# Designing an antibody Fv against a DUF1330 protein

The target is a DUF1330 domain-containing protein from Planktomarina temperata.

Target sequence: MPKGYILSAHRSEANAAKKAAYNLLARDALKLAGGQVIVMAKPGSNLSVRENGIEQSTVIIKFQSYELALAAYESPQYQEALAALDGGADRDVRIFEGL

Starting Fv, numbered sequentially along each chain: VH: EVQLVQSGAEVKKPGASVKVSCKASGYTITDYFMYWVRQAPGQGLEWIGEINTQNGKANFNEKFKSRATLTVDTSTSTAYLELSSLRSEDTAVYYCARGAVGGYWGQGTLVTVSS VL: DIQMTQSPSSLSASVGDRVTITCKASQNIYSVLAWFQQKPGKAPKGLIYSASTLHSGVPSRFSGSGSGTDFTLTISSLQPEDFATYYCQQLDYNTITFGQGTKVEIK

Predicted complex (target, then binder):
Amino acid sequence: MPKGYILSAHRSEANAAKKAAYNLLARDALKLAGGQVIVMAKPGSNLSVRENGIEQSTVIIKFQSYELALAAYESPQYQEALAALDGGADRDVRIFEGL
Amino acid sequence: EVQLVQSGAEVKKPGASVKVSCKASGYTITDYFMYWVRQAPGQGLEWIGEINTQNGKANFNEKFKSRATLTVDTSTSTAYLELSSLRSEDTAVYYCARGAVGGYWGQGTLVTVSS
Amino acid sequence: DIQMTQSPSSLSASVGDRVTITCKASQNIYSVLAWFQQKPGKAPKGLIYSASTLHSGVPSRFSGSGSGTDFTLTISSLQPEDFATYYCQQLDYNTITFGQGTKVEIK
Repeated sequence: MPKGYILSAHRSEANAAKKAAYNLLARDALKLAGGQVIVMAKPGSNLSVRENGIEQSTVIIKFQSYELALAAYESPQYQEALAALDGGADRDVRIFEGL
Repeated sequence: EVQLVQSGAEVKKPGASVKVSCKASGYTITDYFMYWVRQAPGQGLEWIGEINTQNGKANFNEKFKSRATLTVDTSTSTAYLELSSLRSEDTAVYYCARGAVGGYWGQGTLVTVSS
Repeated sequence: DIQMTQSPSSLSASVGDRVTITCKASQNIYSVLAWFQQKPGKAPKGLIYSASTLHSGVPSRFSGSGSGTDFTLTISSLQPEDFATYYCQQLDYNTITFGQGTKVEIK
């Protein structure tokens, strides 16, 4: 069965306090929904950027299906995390199905 | 009000197993991860592992992975930690907790392992 | 793995003193750091999360600061009920790591 994925790539440095509050809630929410972090890439460490890419952190989370990835984002627990983020990050968030 | 109530103190011999219960009330147990932490006498806090209460999948500190089992019984709103092949250095207070940072903690369960 | 190193391991202080405890992470943890208070025979109690945000009901004499690798817990005017052990905690997606603790004792 094709897997589901959530990619989050920051476009700029996040508000530290809001991002930290979001991270605490989002970690549990995404893991509760069956998510597994498979990429955690940070500038100056394990991230290389090309073309018009942005030198900011990138995370990919794998789910057992595309439907589960969509459901995780819409879950009440994850929506609570987004409320805590409160515009404190500018992110490219993509939810997609693998091959 | 959210409460986590743990089972009572245990005294075990080396090589035995122990099973500590953590009963949740005041919230739906499947809405949050359950965490397990221990503290040996006079020592700091040590993370044992965590369990996804929706699907029962656990993640462990590597130190405990071969000996620890985490389960949840949603019908009784109770989480369990089982630790096998006990040694004297496993003597500690064992805590369950909801929420990774300053969440709700159980009162602790003292497990004493002595010959 | 991320290691958390607290300093000092213990300190003695008087009521009214300003107390500062530090926590250093072995790599950048942004602001994903919490502080806990623990009194003997009791479970830990959350004080601060996200490096600087006080939990509800925590007195304003407690404050947290820092980001990246260096973090500080400050008690601006130590009270009798503040004699306890304090722990920092980091949370990454896969692991939780505690500092070794700092015991604050009455002088």

Every structure and outcome here is a computer prediction, and none comes from an experiment.

## CDR-H2 and CDR-L3

Q: Is a variant with H:Q54R, L:T95G and L:I96R worth making for tighter binding? (H: and L: mark the binder's heavy and light chains; target residues have no prefix.)

A: Probably, since it is predicted to bind better, and it becomes the baseline. The starting Fv has no reliable placement on the target. Now H:R54, in CDR-H2, lies against L32 and hydrogen-bonds to its backbone, while L:G95 and L:R96, in CDR-L3, make no consistent contact. The substitutions arrive together, so none can claim the gain.

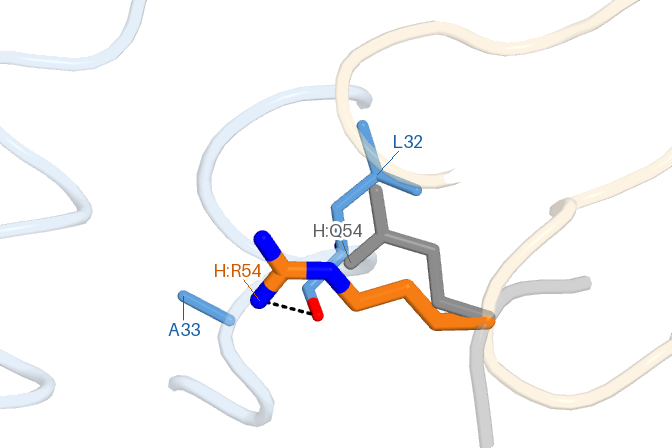
H:Q54R near L32 and A33, with the old side chain gray, the new one orange and target residues blue. The close-ups each come from a single predicted structure, whose polar contacts are dashed; a bond that most other predictions lack is treated as absent in the text.

Q: Does L:Y93W compromise binding relative to the baseline?

A: No, it is a predicted improvement and is carried forward. The CDR-L3 tyrosine rests on L24 and R27. Tryptophan lies against R27, K31 and the strand residue V37, and its backbone hydrogen-bonds to R27 and K31. The larger ring plausibly covers more of those long side chains. The whole pose also shifts, bringing H:V101 onto L24 and H:D31 into a hydrogen bond with Q77.

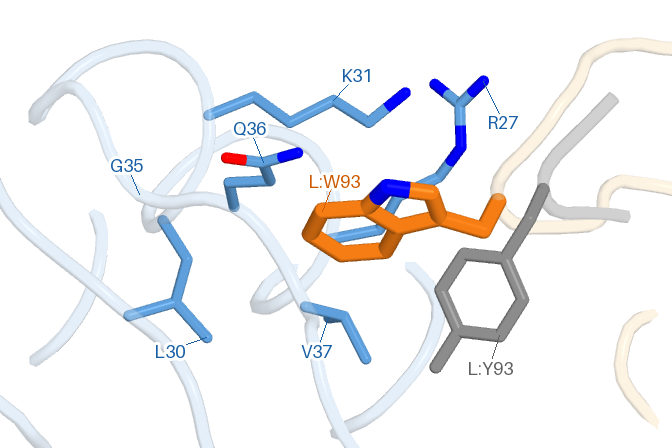
L:Y93W beside R27, K31 and V37, with the old binder laid onto the new pose.

## CDR-H1 and CDR-L2

Q: Suppose H:Y32L, H:F33Y and L:S50K are present. Is the Fv a poorer binder?

A: Yes, far poorer in the prediction, and the baseline stays. In CDR-H1, H:Y32 only grazes L32 and E80, while H:F33 sits on the helix at D28, K31 and L32. In CDR-L2, L:S50 nestles against A20 and A21 and hydrogen-bonds to the A21 backbone. An added hydroxyl or a long lysine could crowd these spots, but the variant has no dependable pose to inspect.

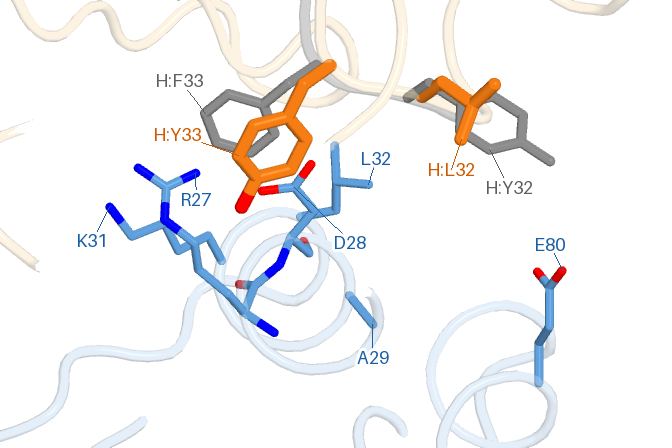
H:F33Y and H:Y32L near D28, K31, L32 and E80, with the variant laid onto the baseline pose.

Q: How does predicted affinity change with H:F33V, L:S50E and L:S52R?

A: It falls, so the set is dropped. H:V33 keeps D28 and L32 but no longer reaches K31. L:E50 stays on A20, trading the A21 contacts for a hydrogen bond to N23, and L:52 engages the target as neither serine nor arginine. Valine may be too short, though this round cannot isolate it.

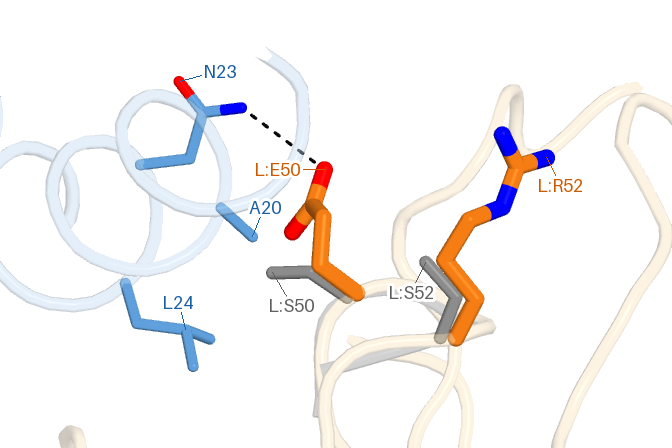
L:S50E and L:S52R near A20, N23 and L24, with the old binder laid onto the new pose.

## The loops around R27 and D28

Q: Is L:R96F worth synthesizing for tighter binding?

A: No, it is expected to bind worse and is set aside. L:R96 sits close to R27, another positive charge, so removing it might seem helpful. Phenylalanine makes no lasting contact, and H:Y35 gains a hydrogen bond to D28. These contacts do not explain the decline.

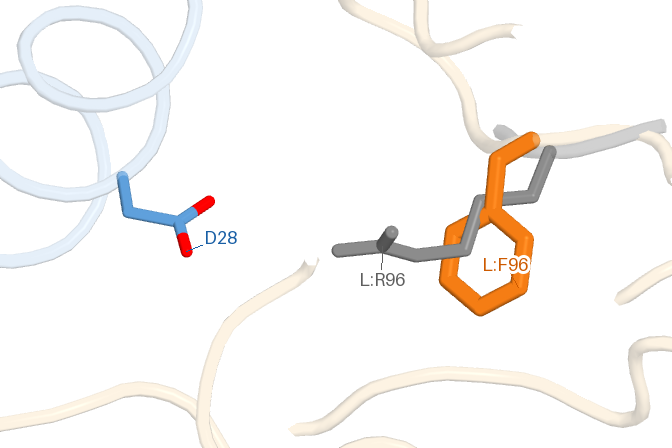
L:R96F with the target's D28.

Q: Do H:F33R, L:S52L and L:W93Q compromise binding?

A: Yes, severely by prediction, and the baseline stands. The Fv no longer settles convincingly on the target. L:S52 has no regular contact to lose, but the rings of H:F33 and L:W93 both lean on K31 and its neighbors. Replacing both with flexible polar side chains probably sacrifices nonpolar contact.

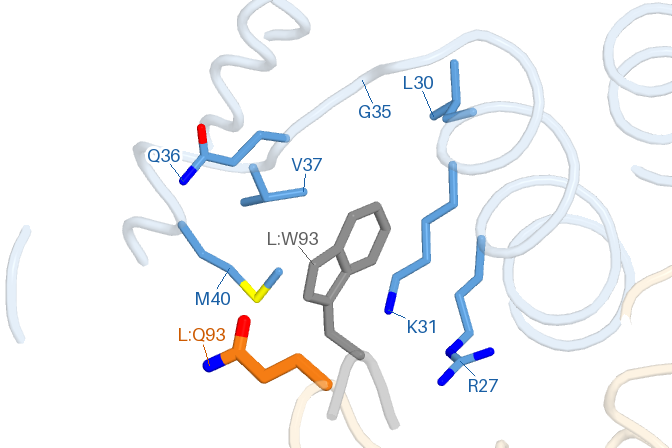
L:W93Q near R27, K31 and V37, with the variant laid onto the baseline pose.

Q: Suppose L:D92L is present. Does the Fv bind less well?

A: Yes, it is modelled as much weaker, with no trustworthy pose, and is discarded. This CDR-L3 aspartate hydrogen-bonds to R27 through its backbone, which leucine could also do. The side chain may therefore matter indirectly, by shaping the loop or offering negative charge near R27 and K31.

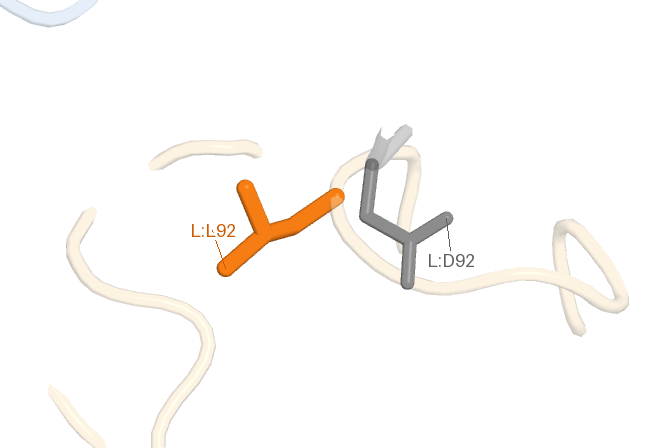
L:D92L laid onto the baseline pose, with no target residue close enough to be drawn.

Q: What happens to predicted affinity with H:Y32R, H:G99P and L:V32A?

A: It holds about steady, and the baseline is retained. H:R32 turns a glancing contact into a salt bridge with E80, and H:P99 in CDR-H3 presses on D28, which glycine only brushes. However, shortening L:V32 in CDR-L1 gives up A20, H:F33 leaves D28, and H:E50 loses its salt bridge to R27. Gains and losses may cancel.

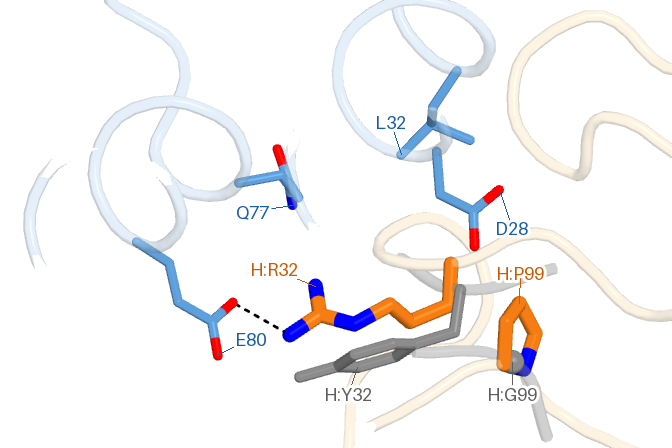
H:Y32R and H:G99P with D28, L32, Q77 and E80.

Q: Is a variant with H:T30I, H:E50Y and H:T53I worth making?

A: No, predicted binding is far worse, so it goes no further. The threonines, in CDR-H1 and CDR-H2, only skim L32, whereas H:E50 in CDR-H2 pairs with R27. The variant cannot be placed with confidence. Losing the acid is a reasonable suspect, although the isoleucines could contribute.

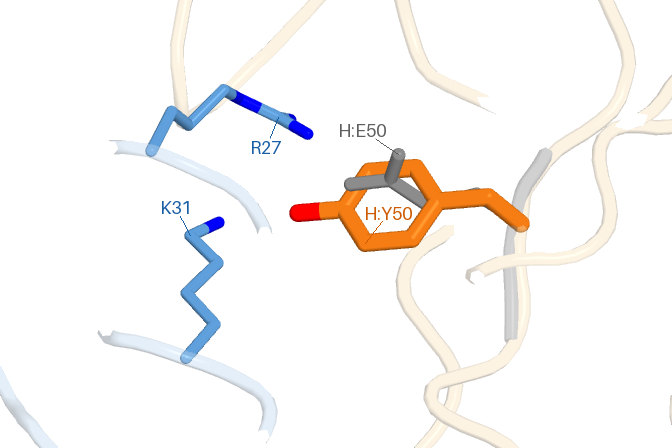
H:E50Y near R27 and K31, with the variant laid onto the baseline pose.

Q: Does H:E50P alone compromise binding?

A: Yes, the predicted loss is large, and the baseline is unchanged. Again no reliable pose emerges. Like tyrosine, proline cannot form the salt bridge to R27, which suggests that negative charge matters here. Proline may also distort the backbone.

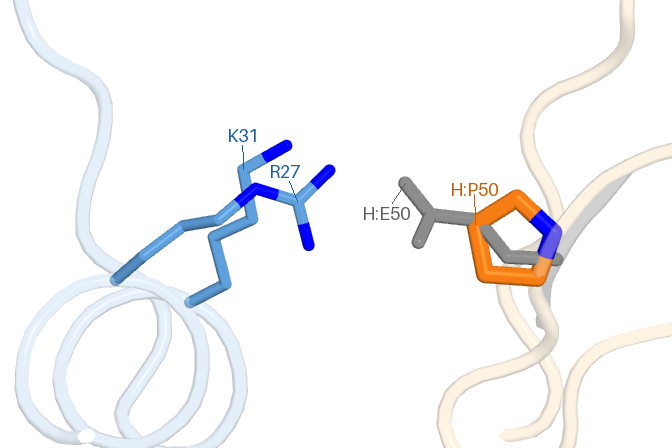
H:E50P near R27 and K31, with the variant laid onto the baseline pose.

Q: Suppose L:R96E is present. Is the Fv a poorer binder?

A: Yes, far poorer as modelled, and it is not kept. Reversing the charge near R27 yields no stable contact for the glutamate, and new hydrogen bonds from H:Y35 and H:N52 do not rescue it. The contacts leave the result unexplained. One guess, consistent with phenylalanine's smaller loss, is that arginine complements the nearby acids D28 and H:E50, while glutamate repels them.

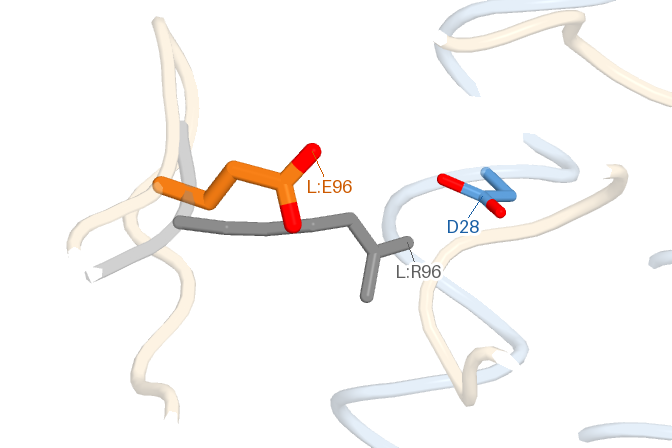
L:R96E with the target's D28.

Q: How does predicted affinity respond to H:F33L?

A: It rises sharply, giving a new baseline. Leucine touches D28, K31 and L32, just as phenylalanine does. Elsewhere, L:V32 gains contact with N23 and L24, and H:R54 hydrogen-bonds to Q77, while L:Y30 loses its hydrogen bond to K42. Leucine may let the Fv seat better than a rigid ring does, while staying nonpolar and reaching K31, which valine misses.

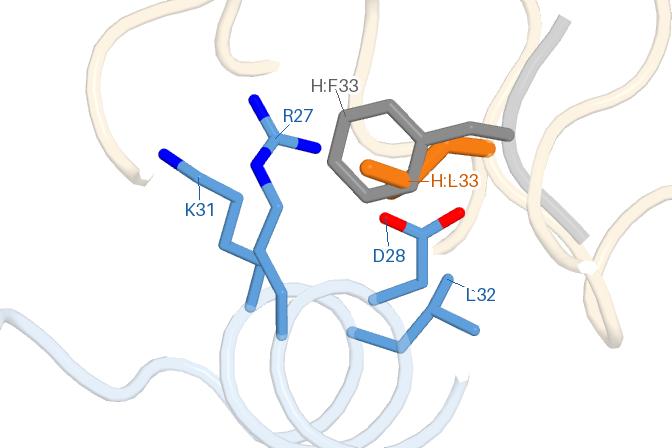
H:F33L beside R27, D28, K31 and L32.

## CDR-H3 and the light-chain loops

Q: Is a variant with H:V101K, L:T53Y and L:L91V worth synthesizing?

A: Likely yes, as it is predicted to bind better, and it takes over as the baseline. In CDR-L2, L:T53 makes no consistent contact, but tyrosine covers A17 and A21 and hydrogen-bonds to the A17 backbone. Small alanines leave room for a ring to approach the helix. L:V91 in CDR-L3 adds L24 to leucine's contact with R27, while H:K101 in CDR-H3 keeps L25 and releases L24. The gain belongs to the set.

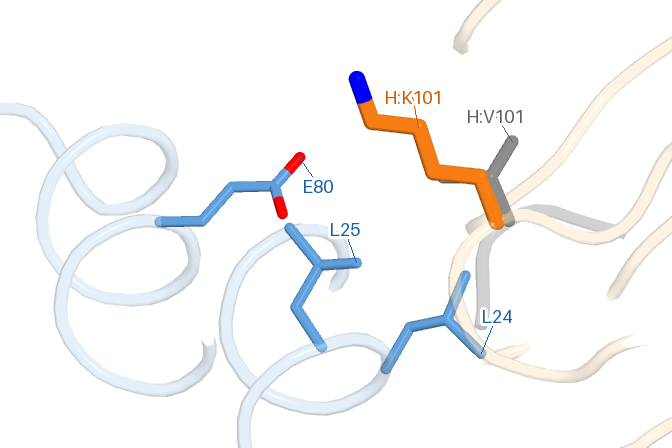
H:V101K with L24, L25 and E80.

Q: Does L:V32R compromise binding?

A: Yes, the prediction is worse, so valine stays. L:V32 makes a nonpolar contact with L24, and arginine finds no steady partner. Although L:W93 gains hydrogen bonds to R27 and Q36, a long charged side chain seems a poor match for this leucine surface.

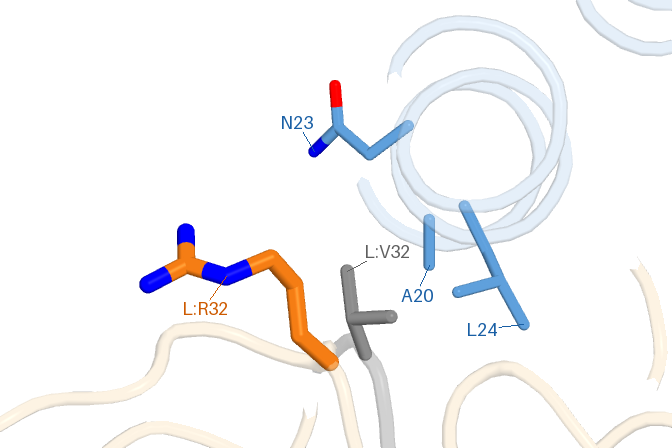
L:V32R near A20, N23 and L24.

Q: Suppose L:Y30I, L:V91N and L:D92G are present. Does binding suffer?

A: Yes, it is computed to weaken, and the baseline holds. In CDR-L1, L:I30 exchanges tyrosine's contact with K42 for M40 and a backbone hydrogen bond to N23. L:N91 bonds to R27 through its backbone but loses valine's packing against L24 and R27. L:G92 moves its backbone bond from R27 to K31. L:R96 gains a salt bridge to D28 as H:E50 loses its own to R27. The new polar contacts apparently do not repay the losses.

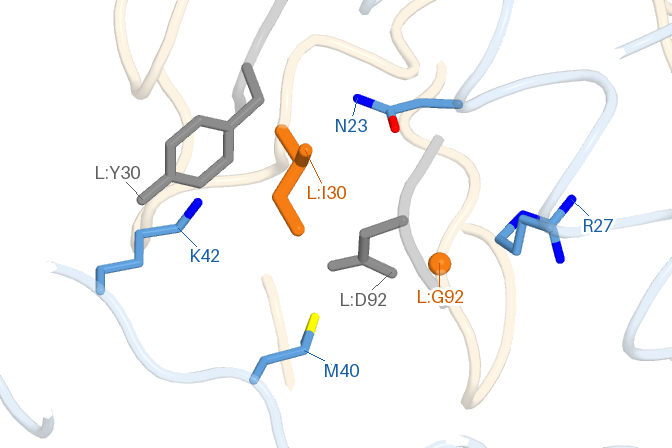
L:Y30I and L:D92G with N23, R27, M40 and K42.

Q: What does L:Y30L do to predicted affinity?

A: It leaves it about level, and the substitution is not adopted. Leucine gives up K42 to lie against N23, with a backbone hydrogen bond to it. L:V32 also reaches N23, while L:V91 slips off L24. The position appears to accept either side chain.

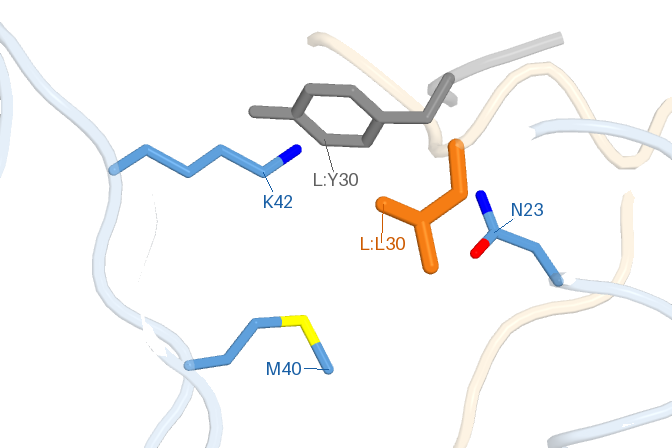
L:Y30L with N23, M40 and K42.

## What this target wants

The best design carries H:F33L, H:Q54R, H:V101K, L:T53Y, L:L91V, L:Y93W, L:T95G and L:I96R. It is predicted to bind far better than the start, with a confidently modelled interface.

Its sequence: VH: EVQLVQSGAEVKKPGASVKVSCKASGYTITDYLMYWVRQAPGQGLEWIGEINTRNGKANFNEKFKSRATLTVDTSTSTAYLELSSLRSEDTAVYYCARGAKGGYWGQGTLVTVSS VL: DIQMTQSPSSLSASVGDRVTITCKASQNIYSVLAWFQQKPGKAPKGLIYSASYLHSGVPSRFSGSGSGTDFTLTISSLQPEDFATYYCQQVDWNGRTFGQGTKVEIK

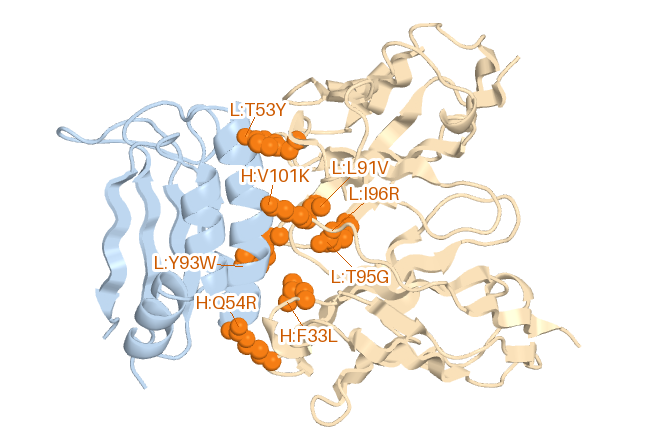
The final complex, with the target pale blue, the binder pale orange and side chains that differ from the start as orange spheres.

The predictions favor a binder that covers the helix from A17 to L32. The clearest preferences are leucine at H:33, against D28, K31 and L32, and tryptophan at L:93, spanning R27, K31 and the neighboring strand at V37. They also favor an acid at H:50, which pairs with R27 and K31 in the final model, along with aspartate at L:92 and arginine at L:96, whose roles are less clear.

Compact nonpolar residues at L:32 and L:91 appear to suit L24. L:Y53 over A17 and A21, H:K101 on L25 and H:R54 at L32 and Q77 also contribute contacts, though each was introduced only as part of a group. L:30 tolerates tyrosine or leucine.

The predictions argue against arginine at L:32, leucine at L:92, proline at H:50, and phenylalanine or especially glutamate at L:96. They also caution against counting on extra hydrogen bonds, which appear in several variants expected to bind worse.